Engineer: The target is 6-carboxy-5,6,7,8-tetrahydropterin synthase from Microvirga ossetica.

Target sequence: MKTYCEFTFDAAHSVAPYSGLHGHTFIVKLTFGGAVDEVYGWPVNLYDVENYIKEIKGEHGSGLDHGNLDLNPAIGVASLENVTKYVWKLVKERFPGLEEVELKRGMAGSQEGCIYRGEEAARAGSLAA

Starting binder sequence: LTEYERLFLRNTIRTAKDLSGEQRQAFIDEFGDDGQALLDAADRALASGSEADYEALLAASAKVMDYWAKNPIKNYAVWDIAFNLFRDPRQ

The two are predicted to dock like this:
């Protein structure tokens, strides 16, 4: 059973030397799996996820929403990929059943996105001697 | 100007055109003389369409971007104005 939810946040960022400070609406999809609850049948309680999303979005620029991502040292360079890994880290720490983060930006026909599933699944296969 | 810069500035011009007088004043209250200069440059570029006015708008935009990069904006209404003026044109 896979269960997902989506949220958006508006943020500013730059990628020097390629761009100055500019804005995007980011669309985030979180996918959860693993063992399901015997009563509710879900792999994750989306009410808890929704409350946590409010925390990581923050208020008055204190989190992801209405913030400048360049000022967050945990992201480093605010590339699409580094922002995606940051969202993974925050959500995976609270919800171990997280299997995928997809982060998108742009308009229909020219959207750009990053899909991240953590590093461990890819590494296990490639290290076989 | 690059093609990306032209698209970016067209978005800035359209956004500025659609701002109410109250929204313009709130933006100027935050960004000061640089905010006023940006809005004036956007109005001139809208009226003329000239390369010179587009280049002036790009320069004025850089000053407002520099302020924004250094100063968190707590007023969401003003933050949204800046965000929309400088939204990636591919949004």
């Amino acid at each position: 059973m896979k269960t997902y939810c989506e949220f958006t946040f508006d943020a500013a960022h730059s990628v020097a030397p390629y761009s100055g400070l500019h804005g995007h609406t980011f669309i985030v999809k979180l996918t959860f799996g693993g063992a399901v609850d015997e009563v509710y049948g879900w792999p994750v309680n989306l009410y808890d996820v929704e409350n946590y999303i409010k925390e990581i979005k923050g208020e008055h620029g204190s989190g992801l929403d209405h913030g400048n991502l360049d000022l967050n040292p945990a992201i480093g360079v605010a590339s699409l990929e580094n922002v995606t890994k940051y969202v993974w880290k925050l959500v995976k720490e609270r919800f171990p059943g997280l299997e995928e983060v997809e982060l998108k930006r742009g308009m229909a026909g020219s959207q750009e996105g990053c899909i991240y599933r953590g590093e461990e699944a890819a590494r296990a296969g490639s290290l076989a001697a | 100007l690059t093609e990306y810069e032209r698209l970016f500035l067209r978005n800035t011009i359209r956004t500025a055109k659609d701002l109410s007088g109250e929204q313009r004043q709130a933006f100027i209250d935050e960004f000061g003389d640089d905010g006023q200069a940006l809005l004036d440059a956007a109005d001139r570029a809208l009226a003329s369409g000239s390369e010179a006015d587009y280049e002036a708008l790009l320069a004025a935009s850089a000053k407002v971007m520099d302020y924004w990069a250094k100063n968190p904006i707590k007023n969401y209404a003003v933050w949204d104005i800046a965000f929309n003026l400088f939204r990636d044109p591919r949004q």

Analyst: Every structure and binding outcome here is a prediction from a computed model, not a measurement.

Engineer: The first trial is K74→A, in a binder loop. What happens?

Analyst: Predicted affinity is essentially unchanged. Lysine only grazes the target's H60, and alanine does the same, so the long, charged side chain seems to contribute little. The starting design remains the current lead.

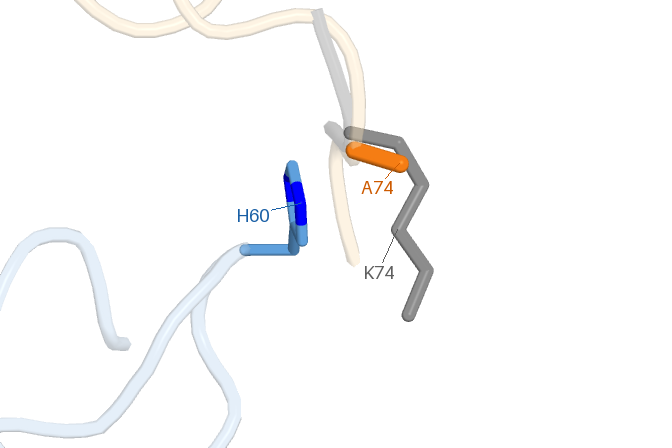
K74→A beside target H60, with the old side chain gray, the new one orange and target residues blue. Throughout, dashed lines are the polar contacts of just the one model drawn; the description keeps to bonds found in a majority of the models.

Engineer: What about F8→M, in the binder's first helix?

Analyst: It is predicted to be tolerated, with no gain, so F8 stays. Both hydrophobic side chains just brush target H22, probably too lightly for their shape to matter.

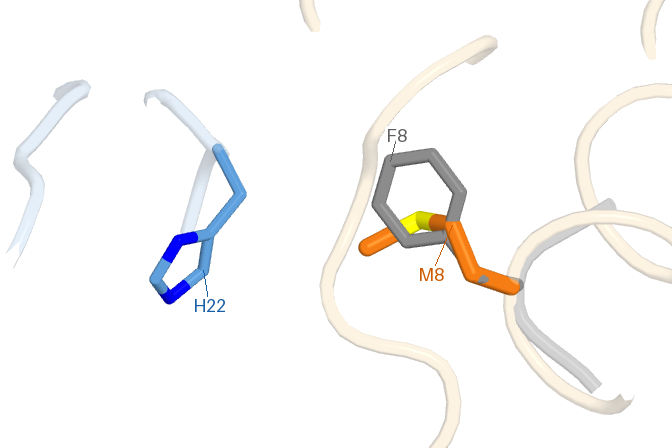
F8→M near target H22.

Engineer: And Q91→N, at the binder's C-terminus?

Analyst: It scores level with the current lead and is not kept. Glutamine rests against target H24 and hydrogen-bonds to it. With the shorter asparagine, that bond involves backbone, and the residue lies against target G106, bonding main chain to main chain. This looks like an even exchange.

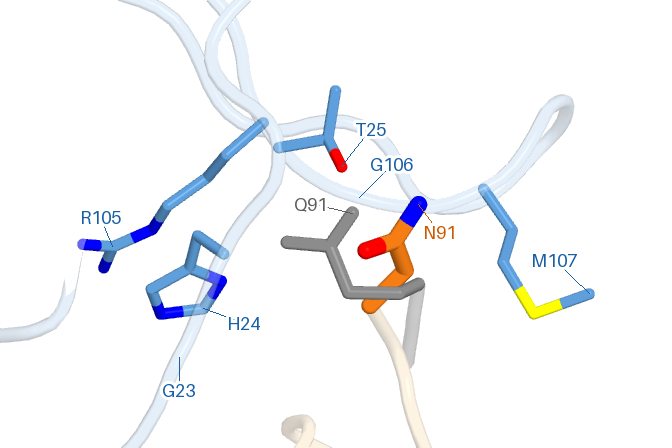
Q91→N with target H24, R105, G106 and their neighbors.

Engineer: How does D80→H fare, in the binder's fifth helix?

Analyst: It is predicted to bind more weakly, so D80 stays. Aspartate hydrogen-bonds to target H66. Histidine does too, and also leans against it, but binder D88 loses its contact with target H22. A small, negative carboxylate may suit H66 better than a second imidazole.

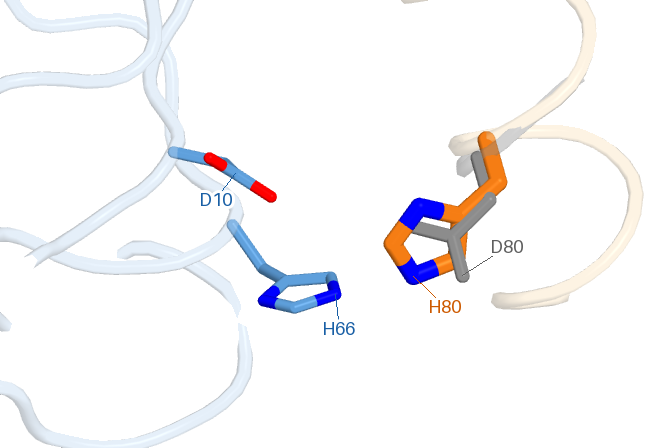
D80→H with target D10 and H66.

Engineer: Suppose the terminus gets Q91→F.

Analyst: Predicted affinity increases, and this becomes the current lead. Where glutamine engaged only target H24, phenylalanine lies against R105, S110 and E112, while its backbone bonds to H24 and G106. Asparagine made similar bonds without a gain, so the benefit probably comes from covering the hydrocarbon portions of those polar target side chains.

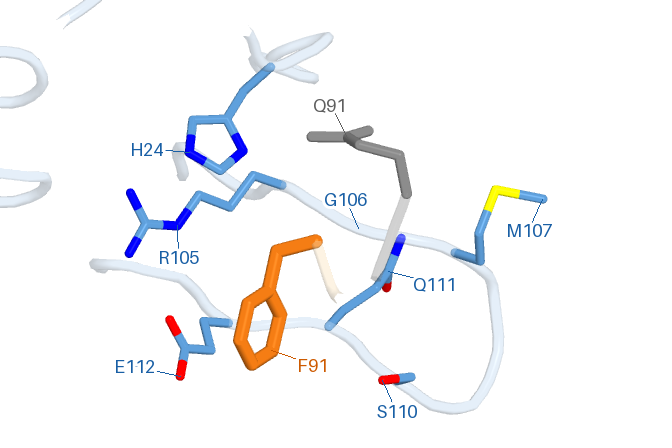
Q91→F among target H24, R105, G106, S110 and E112.

Engineer: What does M65→R do, in the binder's fourth helix?

Analyst: The design is predicted to bind more tightly, and R65 is carried forward. Methionine skims target L21, and arginine skims both G20 and L21. No salt bridge or hydrogen bond appears, so the contacts do not explain the gain.

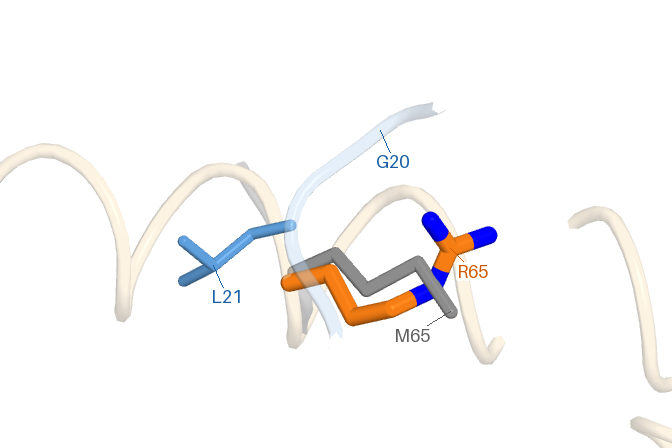
M65→R near target G20 and L21.

Engineer: Now Q36→E, in the binder's third helix?

Analyst: There is no appreciable predicted change, and it is set aside. Neither residue keeps any contact with the target. Binder P72 newly meets target L71, to no evident benefit.

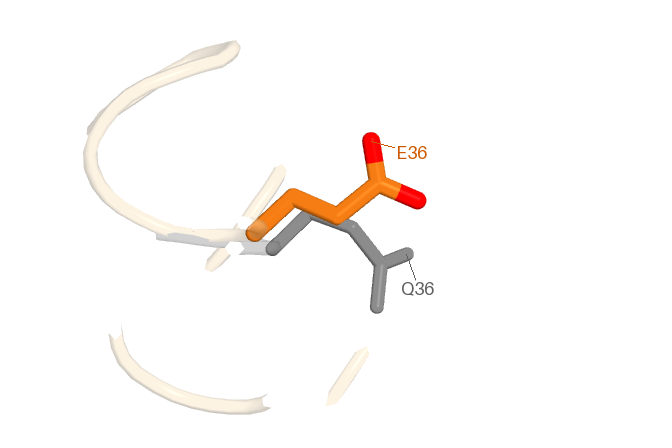
Q36→E, with no target residue close enough to draw.

Engineer: What comes of D88→W, in the binder's tail?

Analyst: It is predicted to be tolerated, but the current lead stands. Aspartate sits against target H22 and H24 and pairs its backbone with G23. Tryptophan keeps H22 and swaps the G23 bond for a backbone bond to H24. Binder N11 and P89 reach target M107, and binder R90 reaches E112. However, R90 loses its bond to target S110, and binder F91 loses its H24 bond and R105 contact. These changes apparently cancel.

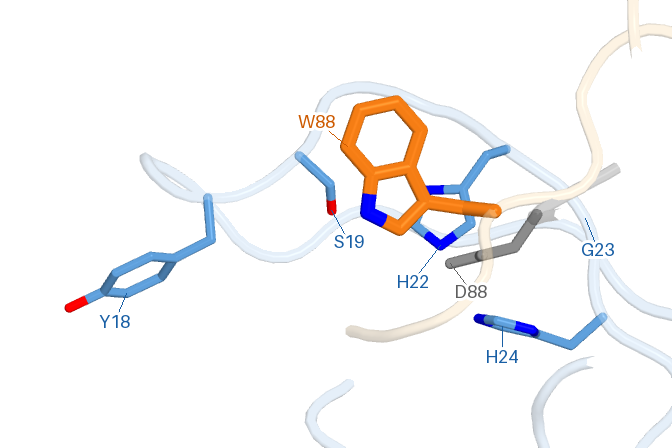
D88→W with target H22, G23 and H24.

Engineer: How does F91→I compare?

Analyst: The two score about equally, so F91 stays. Isoleucine nestles against target H24, R105 and G106, giving up phenylalanine's backbone bonds and its reach to S110, Q111 and E112. An aromatic ring therefore seems unnecessary here.

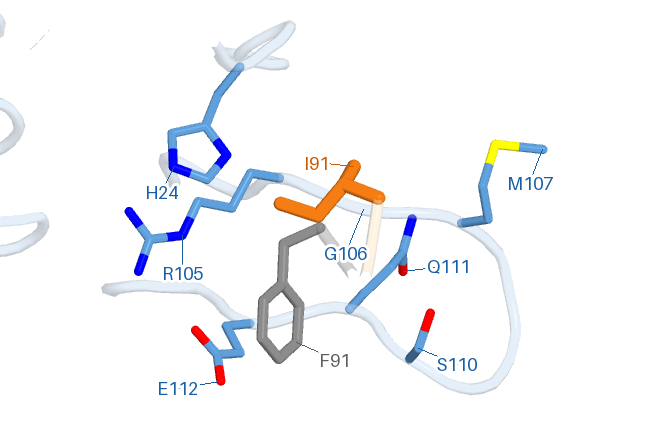
F91→I with target H24, R105, G106 and residues S110 to E112.

Engineer: And R87→T, also in the tail?

Analyst: That is a large predicted loss, and R87 is retained. Arginine hydrogen-bonds to target T25, whereas the much shorter threonine only grazes G23. Further along, binder R90 loses its bond to target S110, and F91 loses its G106 bond and E112 contact. Arginine's long reach may anchor the whole tail.

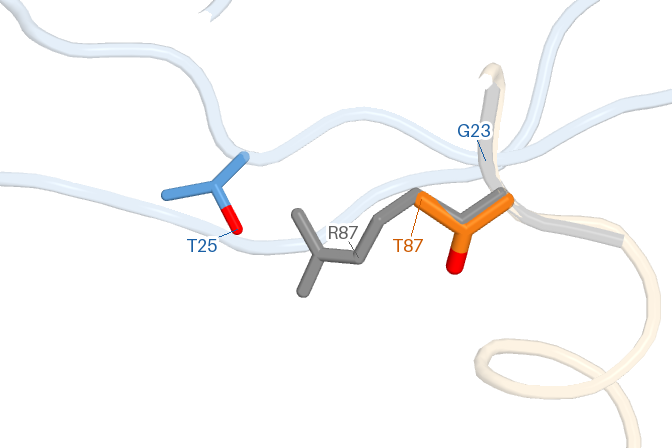
R87→T beside target G23 and T25.

Engineer: What happens with W68→F, in the binder's fourth helix?

Analyst: Predicted affinity decreases, so tryptophan stays. Both rings lie against target A12 and L21. The variant even adds backbone bonds from binder F68 and A69 to target N68, plus contacts from binder R65 to target L21 and binder P72 to target L71. Those additions do not account for a loss, but the larger indole may cover this hydrophobic patch better.

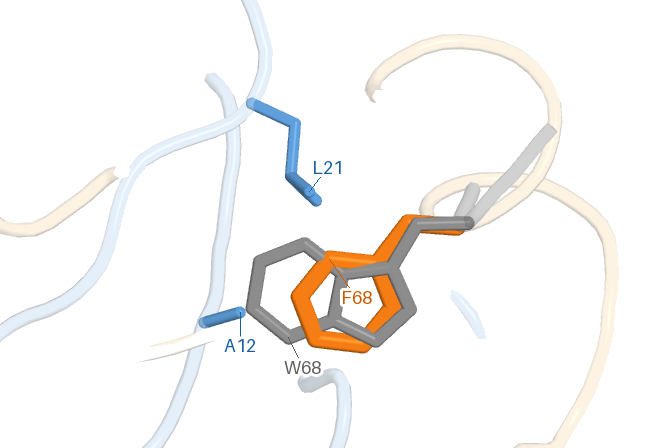
W68→F against target A12 and L21.

Engineer: What is the outcome for F91→V?

Analyst: It scores above the current lead and replaces it. Valine keeps the backbone bonds to target H24 and G106 and the contacts with R105 and E112. It lets go of S110 and Q111 but settles against G106. A compact hydrophobic group may fit closely while preserving the bonds that the larger isoleucine lost.

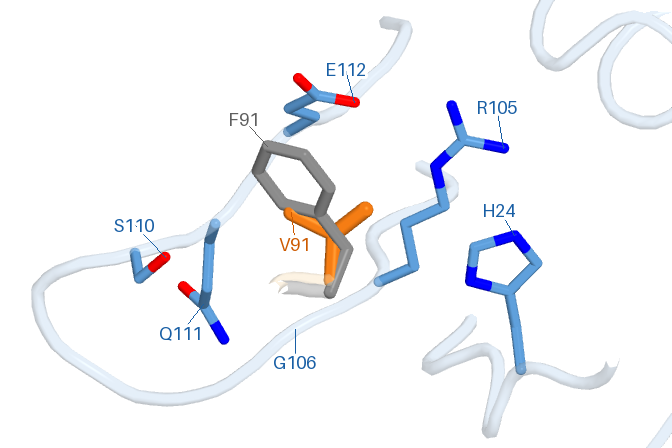
F91→V with target H24, R105, G106 and E112.

Engineer: How about F86→A, in the binder's fifth helix?

Analyst: It is predicted to be severely damaging, so F86 remains. Both residues make the same main-chain bond to target G23, and the only loss is the bond from binder Y76 to the backbone of target G61. That hardly explains so large an effect. The ring might support the binder's own structure where helix meets tail.

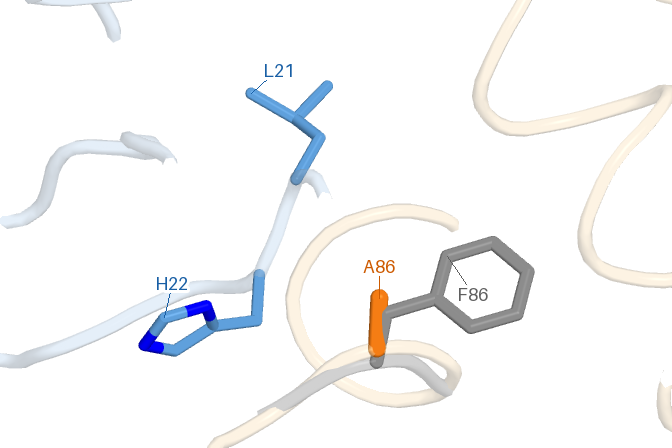
F86→A near target L21 and H22.

Engineer: What does the combination Y76→W/F83→I/D88→T/R90→K give?

Analyst: It is predicted to bind far more weakly, and none of it is kept. W76 stays against target H60 and H66 and bonds to H60, but lacks tyrosine's bonds to the H60 and G61 backbone. I83 touches target A12 and G23, losing phenylalanine's contacts with D10 and H24. T88 trades the G23 bond for one to H24, and K90 makes only glancing contacts where arginine bonded to S110.

Binder R87 gains a salt bridge with target D10, and V91 shifts toward target V15 and H22, away from R105 and G106. Binder W79 also loses its bond to the target's H66 backbone. With so much rearranged, no single substitution can be blamed.

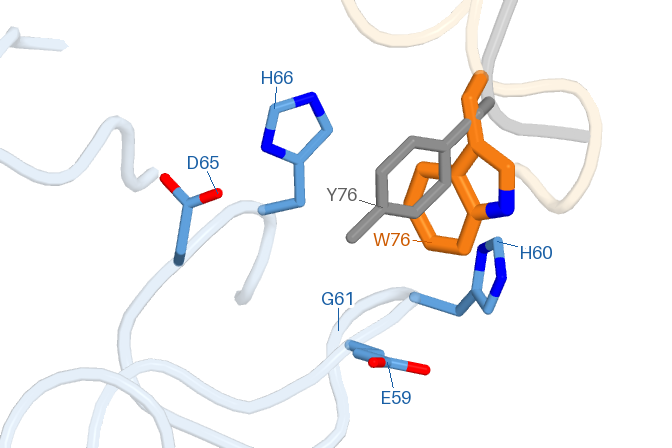
Y76→W with target H60, G61, H66 and nearby residues.

Engineer: And A26→L/Q36→E/N75→D/A82→V?

Analyst: Together they are predicted to be advantageous, and all four enter the current lead. None has a lasting target contact before or after. Binder K74 gains a backbone bond to target H60, while binder A69 leaves target L21 and Y76 loses its G61 bond. The effect may be indirect, through the binder's shape or charge. Q36→E made no real difference alone earlier, and the credit cannot be assigned.

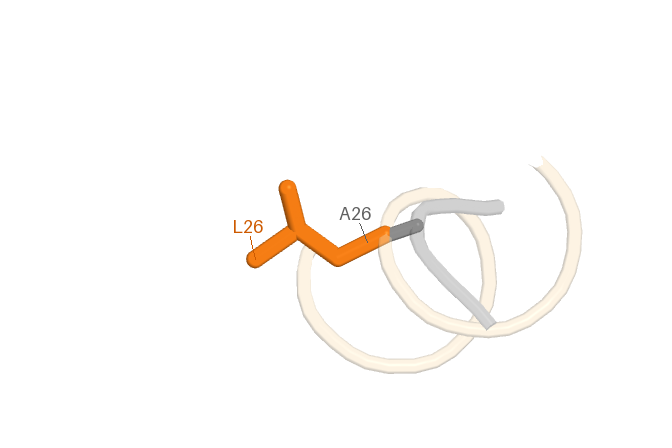
A26→L, with no target residue near enough to show.

Engineer: What follows from R65→Q/F83→D/F86→E/D88→E?

Analyst: Predicted affinity decreases sharply, so the current lead is unchanged. Q65 sits more firmly against target G20 and L21 than arginine did, E86 keeps the G23 bond, and E88 adds a bond to target H22. But D83 replaces a ring that covered target D10, G23 and H24 with a negative charge close to D10. Binder V91 also loses its R105 contact and its bonds to H24 and G106, despite new contacts from binder W68, A69 and R87. Charge repulsion and removal of the F86 ring are plausible causes, though this trial cannot separate them.

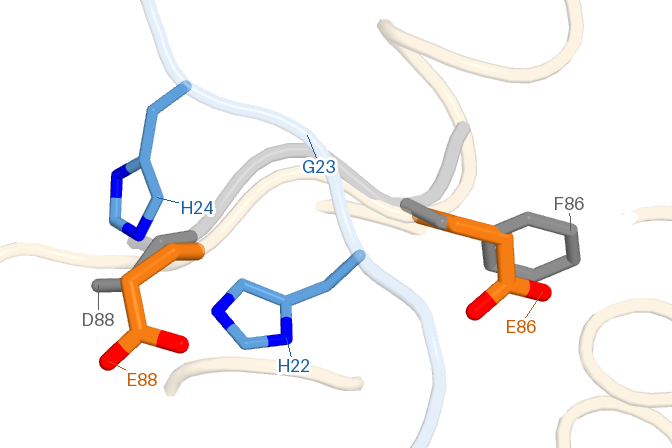
D88→E and F86→E with target H22, G23 and H24.

Engineer: How does V91→N turn out?

Analyst: It scores below the current lead, so valine stays. Asparagine hydrogen-bonds to target H24 and touches H24 and G106, but loses the G106 backbone bond and the contacts with R105 and E112. This fits a preference for hydrophobic side chains over amides here.

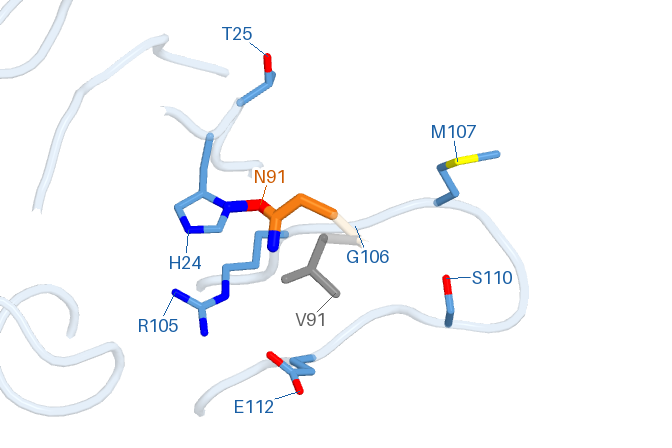
V91→N with target H24, R105, G106 and E112.

Engineer: Which design is best overall?

Analyst: The one carrying A26→L/Q36→E/M65→R/N75→D/A82→V/Q91→V. It is predicted to bind far more tightly than the starting design, and its interface is modelled with confidence.

Final binder sequence: LTEYERLFLRNTIRTAKDLSGEQRQLFIDEFGDDGEALLDAADRALASGSEADYEALLAASAKVRDYWAKNPIKDYAVWDIVFNLFRDPRV

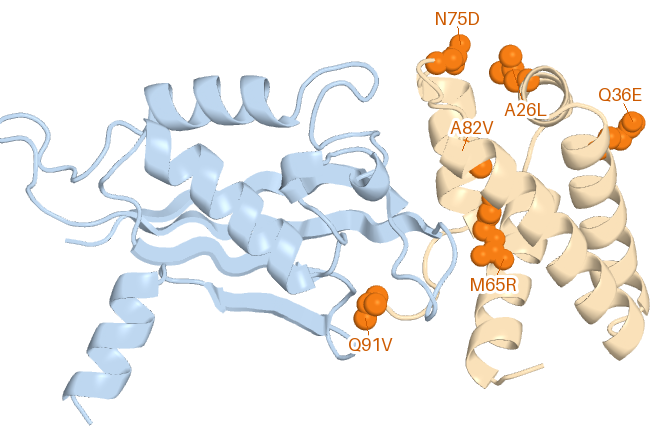
The whole final complex, with the target pale blue, the binder pale orange and side chains that differ from the start as orange spheres.

Engineer: So what does this target want from a binder?

Analyst: The predictions favor an aromatic face supported by well-placed hydrogen bonds. Binder W68 covers target A12 and L21, and is preferred to phenylalanine. Y76 meets target H60 and H66, W79 meets D10, A11 and H66, and F83 meets D10, G23 and H24, although these binder residues were never varied alone. Binder D80 suits target H66 better than histidine does, and F86 needs more than alanine offers.

In the binder's tail, they favor a long arginine at 87 bonding to target T25, and a small hydrophobic valine at 91 against R105, G106 and E112. Backbone bonds run from binder 86 and 88 to target G23, from 90 to S110, and from 91 to H24 and G106. Arginine at binder 65 and the grouped substitutions at 26, 36, 75 and 82 are also favored, for unclear reasons, while 8, 74 and 88 each tolerate a different side chain.

The predictions argue against shrinking binder W68, F86 or R87, against an amide side chain at 91, and, less certainly, against a negative charge facing target D10.